Sequence variants of a minibinder against a bacterial thymidylate synthase

The target was a bacterial thymidylate synthase, and the binder was a helical miniprotein of 89 residues.

Target sequence: MYLPIPPQPDCVAGWREAVRLVDLATGHQAQNVVISVAEPTARATLADPVVAEVDAFLSGHGKKPIETVANTIFPAALYRRYGAPQFFDRFRDNVLPKVRRSGAWSGYYFERMMELPRADGQPINQIWGIVERLRNPNVRALNKFELLIFDPARDVNDSPYGGQCLSFASLKLIGKGDDRRLGMTALYRNHYYIEKLLGNLIGLGRLLEFIAKEGGVALGPLTIVSTNATVDTANWNRGDLKQLFERCDQASAHLRAAA

Starting binder sequence: GFSDDQLTSLLVRAAKSPEGLVNVLESLDIEDLESVKKLLKNGEVVGELAEIIGKDKAQELARKVAKAEVDDVEDVIADVLLDYHEENR

The two are predicted to dock like this:
Amino acid sequence: MYLPIPPQPDCVAGWREAVRLVDLATGHQAQNVVISVAEPTARATLADPVVAEVDAFLSGHGKKPIETVANTIFPAALYRRYGAPQFFDRFRDNVLPKVRRSGAWSGYYFERMMELPRADGQPINQIWGIVERLRNPNVRALNKFELLIFDPARDVNDSPYGGQCLSFASLKLIGKGDDRRLGMTALYRNHYYIEKLLGNLIGLGRLLEFIAKEGGVALGPLTIVSTNATVDTANWNRGDLKQLFERCDQASAHLRAAA
Amino acid sequence: GFSDDQLTSLLVRAAKSPEGLVNVLESLDIEDLESVKKLLKNGEVVGELAEIIGKDKAQELARKVAKAEVDDVEDVIADVLLDYHEENR
């Protein structure tokens, strides 16, 4: 199955349309769902009334808040406090030890991207490597901006539980000269559209914005491909989901009326 | 930034579990940390935390946060609550 979604202006519209179409599919799931978002940082905040509704819903059901999901991809508050490249050191040396000390299990995509193991034991910061290559006018291979998250040595096992669903991201310079924009396509092997999609869209948009800003290029579009996507998991009550969609749609209608 | 109600909810969740604390560790910018310092001077907020972690630990948290520089507030909260969670595993 292939489920294209018309290009969407922002992460909220992208989330809502993707949820609507996947929910209409048989079993509330679909394969090869493609979401394209033109302005990935637009409306990407808890100040947005739809983001706030989804955040309250997730928190009220004991799930990770939107900002927590986004932070697994890019810790934007840490970046704002310390700047680059210093916030990478702060994350590795301060945040990660506290997470480990807590005993809570968390697979952090950001860790996977900034700390890729090497044979000689020195990890690769894939994110900063792309920034440095964007900054270097002598670099000719502009088609090799890749972020590897899935690791066969660590992630292949027989358990249906655990592991992170973001496998890979590819970045492309779109356009020419001073009009160039940095776009990203991210691949998910499995994607929970209520629990994770909106936070993931926000996190990926923030990561893309970071790389574009630090690399000195304009921000471009975000595309997500979910090879498997689901709206209604075993843990969601259908009545609760209908109420969530109604509140999100009402919030969107009020926002349009106030404009 | 987070509203005062959102910050109080985040602190309550961090007090309730290590998972809640991990969720907080990367979310707060400077304005949020300033607001948390103010919130932990509020007896109602400290009282709500005391229902979860006990009076002594809640007062310890409030005192240490009041003394901390804004940039250190998150580390202080993490250290106090990690100690609590380790003791009450």

The binding site was largely helical. It combined nonpolar and aromatic target residues, including V95, V99 and Y108, with the polar T68 and N71 and the basic R80, R81, R90, K98 and R101. The binder met this surface mainly through its second and sixth helices. All structures and changes in binding were predicted computationally, and none was confirmed by measurement. Each mutant was compared with the parent sequence, meaning the best design up to that point.

Following L25E, the complex showed impaired predicted binding. L25, in the second helix of the binder, had only grazed target K98 and V99. The glutamate formed a salt bridge with K98, but binder L82 ceased to pack against that lysine. The new ion pair apparently did not repay the cost of replacing a nonpolar side chain here.

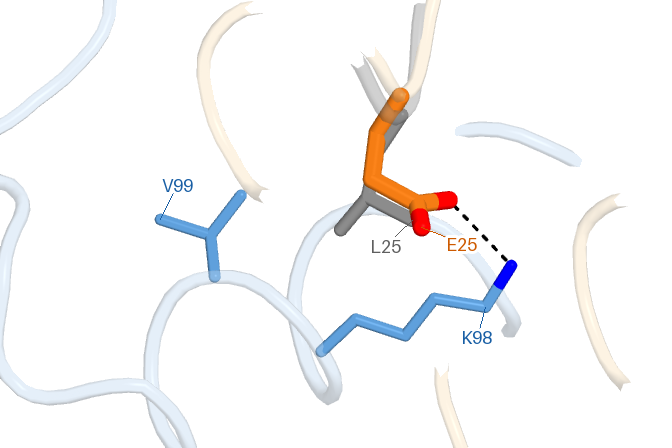
The L25E mutation beside target K98 and V99, with the old side chain in gray, the new one in orange and target residues in blue. Dashes in these pictures mark polar contacts in a single prediction; only those that persist from model to model count as bonds in the text.

The V22T mutant was predicted to bind about as strongly as the parent sequence, which was retained. Threonine rested against target V99 from the second helix just as valine had, and binder D71 gained a salt bridge to target R81 and a hydrogen bond to target Y82. Threonine shares the branched shape of valine, which probably preserved the fit despite the added hydroxyl.

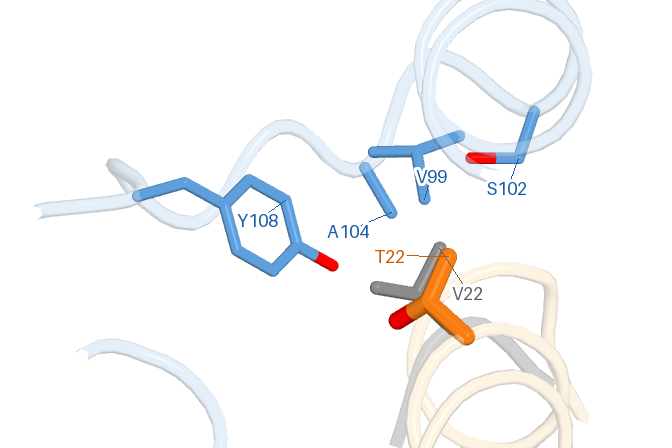
The V22T mutation with target V99, S102, A104 and Y108.

Predicted binding by the L25D mutant trailed that of the parent sequence. Where leucine had made only glancing contact, aspartate both packed against target K98 and paired with its charge. As with glutamate, a salt bridge accompanied a poorer result, perhaps because a carboxylate so near target V99 had to give up some of its surrounding water.

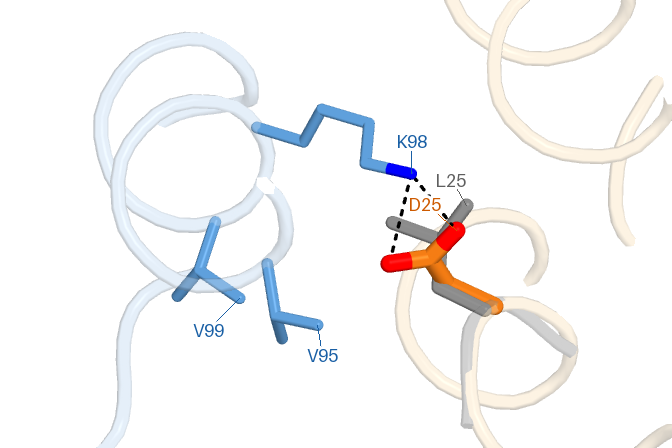
The L25D mutation with target V95, K98 and V99.

Following F2K, computed binding was essentially unchanged, and the mutation was not kept. F2, in the N-terminal loop of the binder, had lain against target L46 and E67, whereas lysine found no lasting partner. Elsewhere, binder D79 gained a salt bridge to target K98. Either the aromatic contact contributed little, or the new ion pair offset its loss.

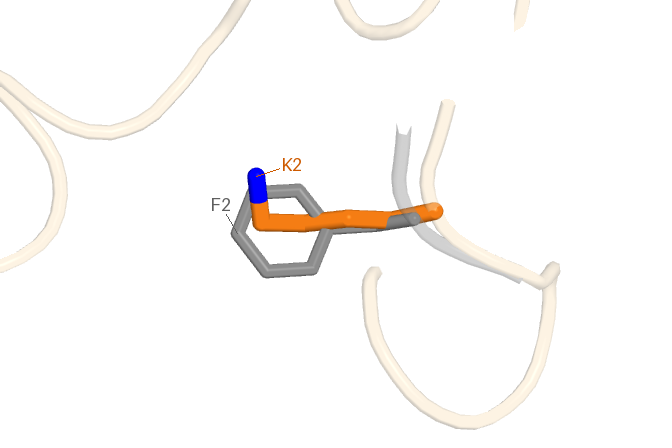
The F2K mutation, with the old binder superimposed on the new pose and no target residue near enough to be drawn.

The V22A mutant was expected to bind less strongly than the parent sequence. Alanine no longer held the contact with target V99. In the sixth helix of the binder, D75 lost its salt bridge to target K98, A78 its packing against K98 and E86 its packing against target R101, although D79 gained a salt bridge to K98. Read alongside V22T, this suggested that position 22 needed enough bulk to reach the target.

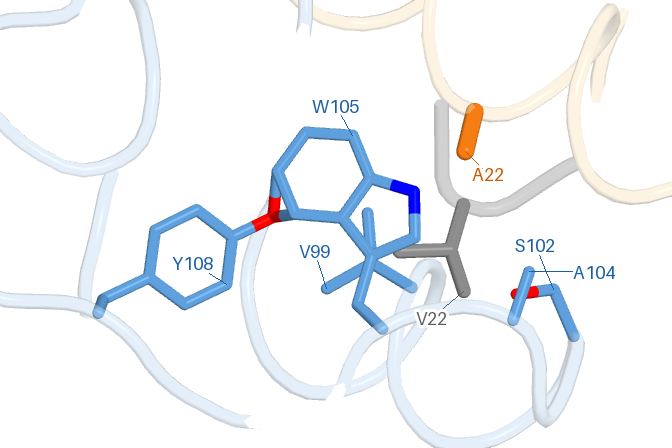
The V22A mutation with target V99, S102, A104, W105 and Y108.

Modelled binding by the L82D mutant fell far behind that of the parent sequence. L82, in the sixth helix of the binder, had nestled among target K98, R101 and S102. The mutant could not be placed reliably on the target, so its contacts were unknown. Lysine and arginine carry long hydrocarbon stems beneath their charges, and these plausibly suited leucine much better than a short carboxylate.

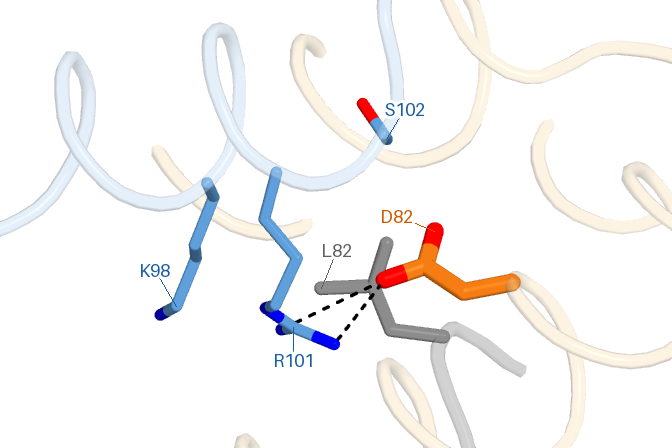
The L82D mutation with target K98, R101 and S102.

Following N23T+D75E, the complex showed weaker predicted binding. In the second helix of the binder, T23 still touched target T68 but lacked the backbone hydrogen bond seen with asparagine. In the sixth, E75 merely leaned against target K98, where aspartate had formed salt bridges with both K98 and target R90. Binder S27 also lost its hydrogen bond to target N71, while binder D29 came to touch target A77. The lost polar interactions may explain the decline, but neither mutation was tested alone.

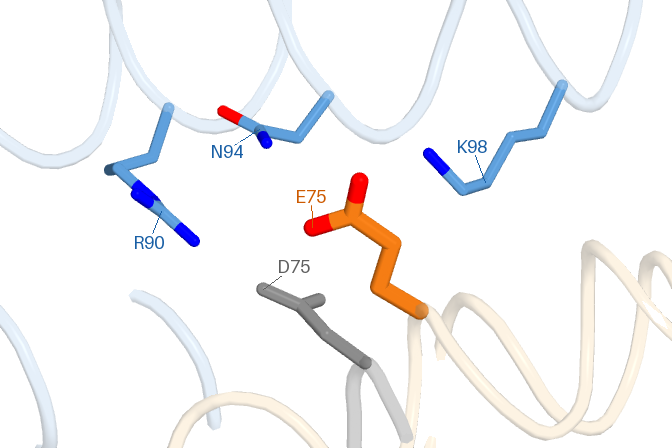
The D75E mutation with target R90, N94 and K98.

The P18T+L82D mutant was predicted to bind far less strongly than the parent sequence. P18, in the second helix of the binder, had contacted target S102, which binder L82 also touched along with target K98 and R101. No dependable arrangement of the mutant complex emerged. Since L82D alone had a similar result, the effect of P18T could not be judged.

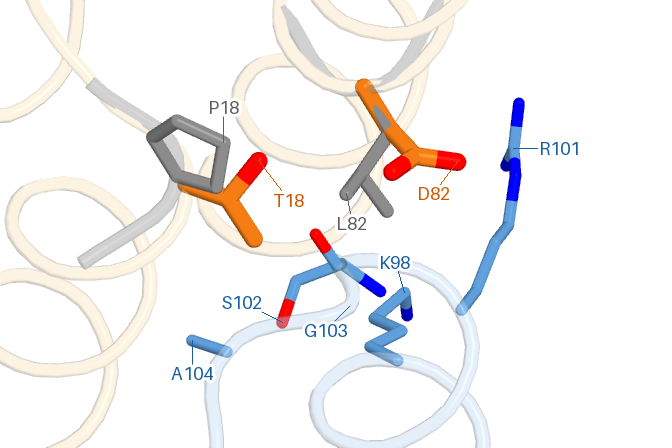
The P18T+L82D mutant laid onto the pose of the parent sequence, with target K98, R101, S102, G103 and A104.

Computed binding by the L25R mutant fell short of that of the parent sequence. Arginine lay against target K98, which leucine had only brushed, and binder D79 gained a salt bridge to the same lysine. Charges of either sign had now fared worse at position 25, so the loss of nonpolar character was a likelier common cause than repulsion.

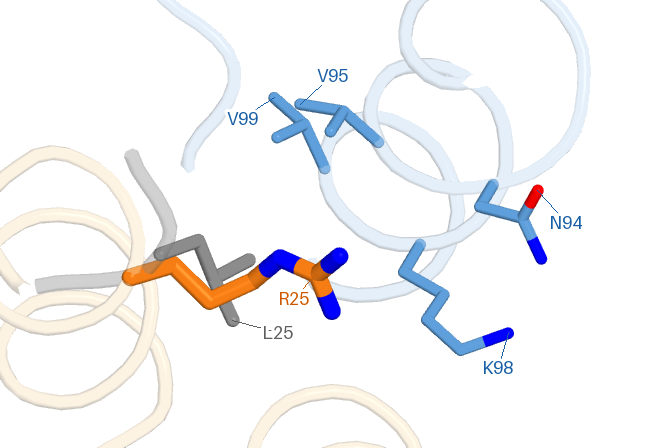
The L25R mutation with target N94, V95, K98 and V99.

Following L28D, predicted binding was severely impaired. L28 sat in the loop after the second helix of the binder and made only marginal contact with target A77 and R81, yet the mutant had no well-defined position on the target. Such light contacts did not explain so large an effect. The leucine may instead have supported the local fold of the binder.

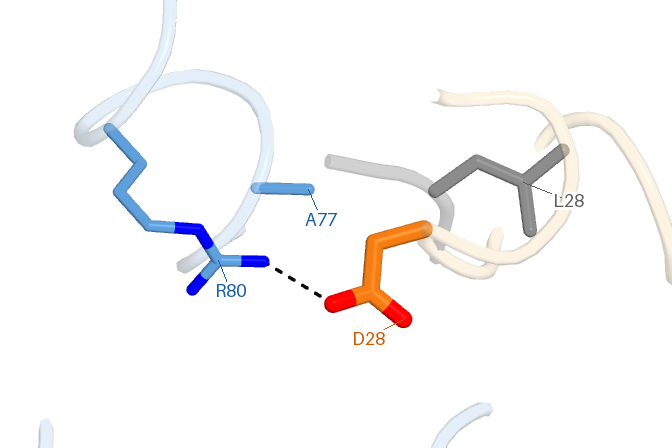
The L28D mutation with target A77 and R80.

The L28E mutant was also expected to bind far less strongly. The faint contacts of leucine with target A77 and R81 again gave way to an uncertain model of the complex. Lengthening the acid by a methylene group brought no rescue, which suggested that charge or lost hydrophobic bulk mattered more than reach. The starting design remained the parent sequence.

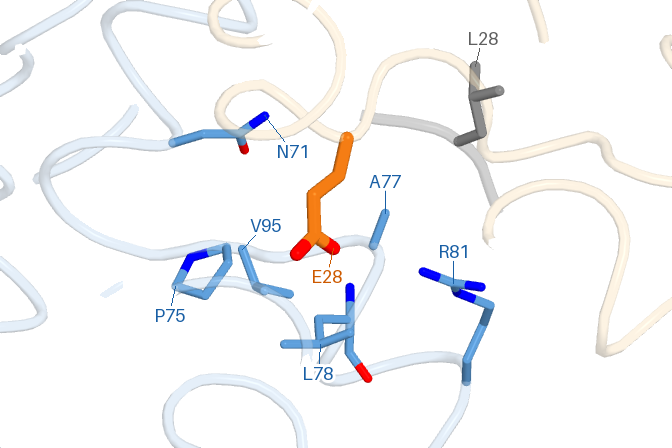
The L28E mutant laid onto the pose of the parent sequence, with target N71, P75, A77, L78, R81 and V95.

Predicted binding by the E26V mutant far surpassed that of the parent sequence. E26, in the second helix of the binder, had packed against target N71, V95 and Y108 without any salt bridge to the target. Valine kept the contacts with N71 and V95, as well as the backbone hydrogen bond to N71. Because no new partner appeared, the gain probably came from replacing a poorly compensated charge with a nonpolar group on a largely hydrophobic patch. E26V was carried forward.

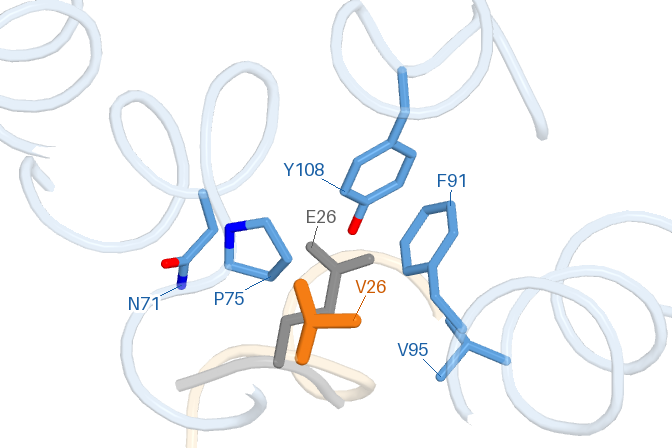
The E26V mutation with target N71, P75, F91, V95 and Y108.

Following Q6Y, the complex showed improved predicted binding over the parent sequence bearing E26V. Q6, in the first helix of the binder, had scarcely reached target D55. Tyrosine formed a hydrogen bond to D55 and packed against target L46, while binder N23 gained contact with target P65. An aromatic ring tipped with a hydroxyl seemed well matched to these neighbouring nonpolar and acidic residues. Q6Y joined E26V in the parent sequence.

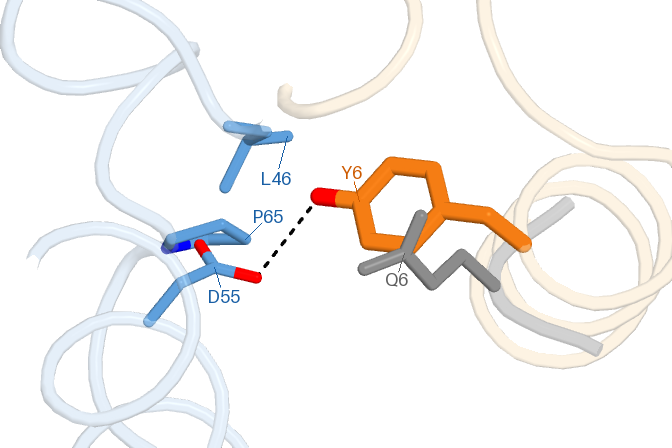
The Q6Y mutation with target L46, D55 and P65.

The N23D+E74D mutant was predicted to bind more strongly than that parent sequence, and both mutations were kept. In the second helix of the binder, D23 stayed against target T68, with a side-chain hydrogen bond replacing the backbone one, but left target P65. In the sixth, D74 retained the salt bridge to target R81 and added another to target R90. Binder V22 and L25 gained packing against target Y108 and V95, respectively, while packing was lost between binder V26 and target P75, and between binder D75 and A78 and target K98. Better pairing with the arginines may have helped, but the contributions of the two mutations could not be separated.

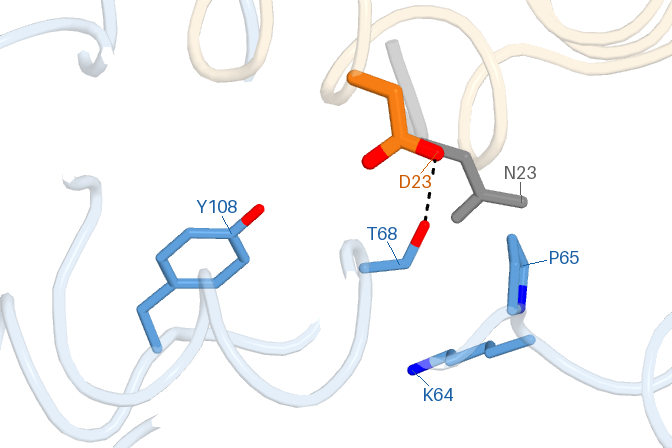
The N23D mutation with target K64, P65, T68 and Y108.

The best design overall was therefore Q6Y+N23D+E26V+E74D. Its interface was modelled with confidence, and its predicted binding was far better than that of the starting design.

Final binder sequence: GFSDDYLTSLLVRAAKSPEGLVDVLVSLDIEDLESVKKLLKNGEVVGELAEIIGKDKAQELARKVAKAEVDDVDDVIADVLLDYHEENR

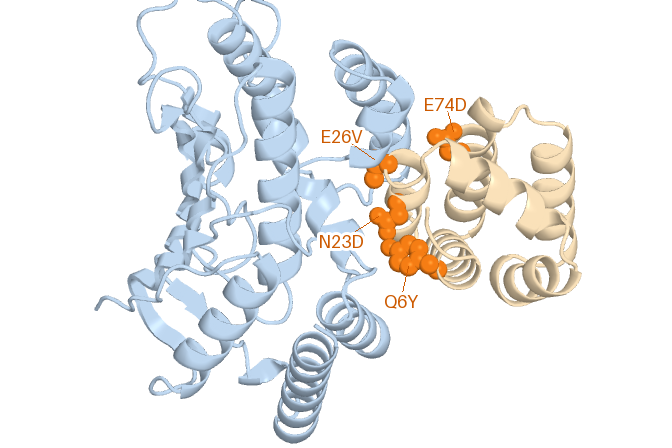
The whole final complex, with the target in pale blue, the binder in pale orange and the side chains changed by Q6Y+N23D+E26V+E74D as orange spheres.

Taken together, the predictions favored a binder that covered target V95, V99 and Y108 with uncharged side chains: valine or the similarly shaped threonine at position 22, leucine at 25 and valine at 26. They also favored leucine at 82, against target K98 and R101, and leucine at 28 despite its slight contact. Tyrosine was preferred to glutamine at position 6, where packing against target L46 persisted in the final model although the hydrogen bond to target D55 did not.

Around this core, the favored design set acidic residues against the basic rim of the site. Binder D29 paired with target R80, D71 and D74 with R81, D74 and D75 with R90, D79 with K98, and D83 and E86 with R101, while binder D23 and S27 formed hydrogen bonds to target T68 and N71. Support for aspartate at 23, 74 and 75 came only from double mutants. The predictions disfavored shrinking position 22 to alanine, placing either charge at 25, and placing an acid at 26, 28 or 82, even where a basic target residue lay close by.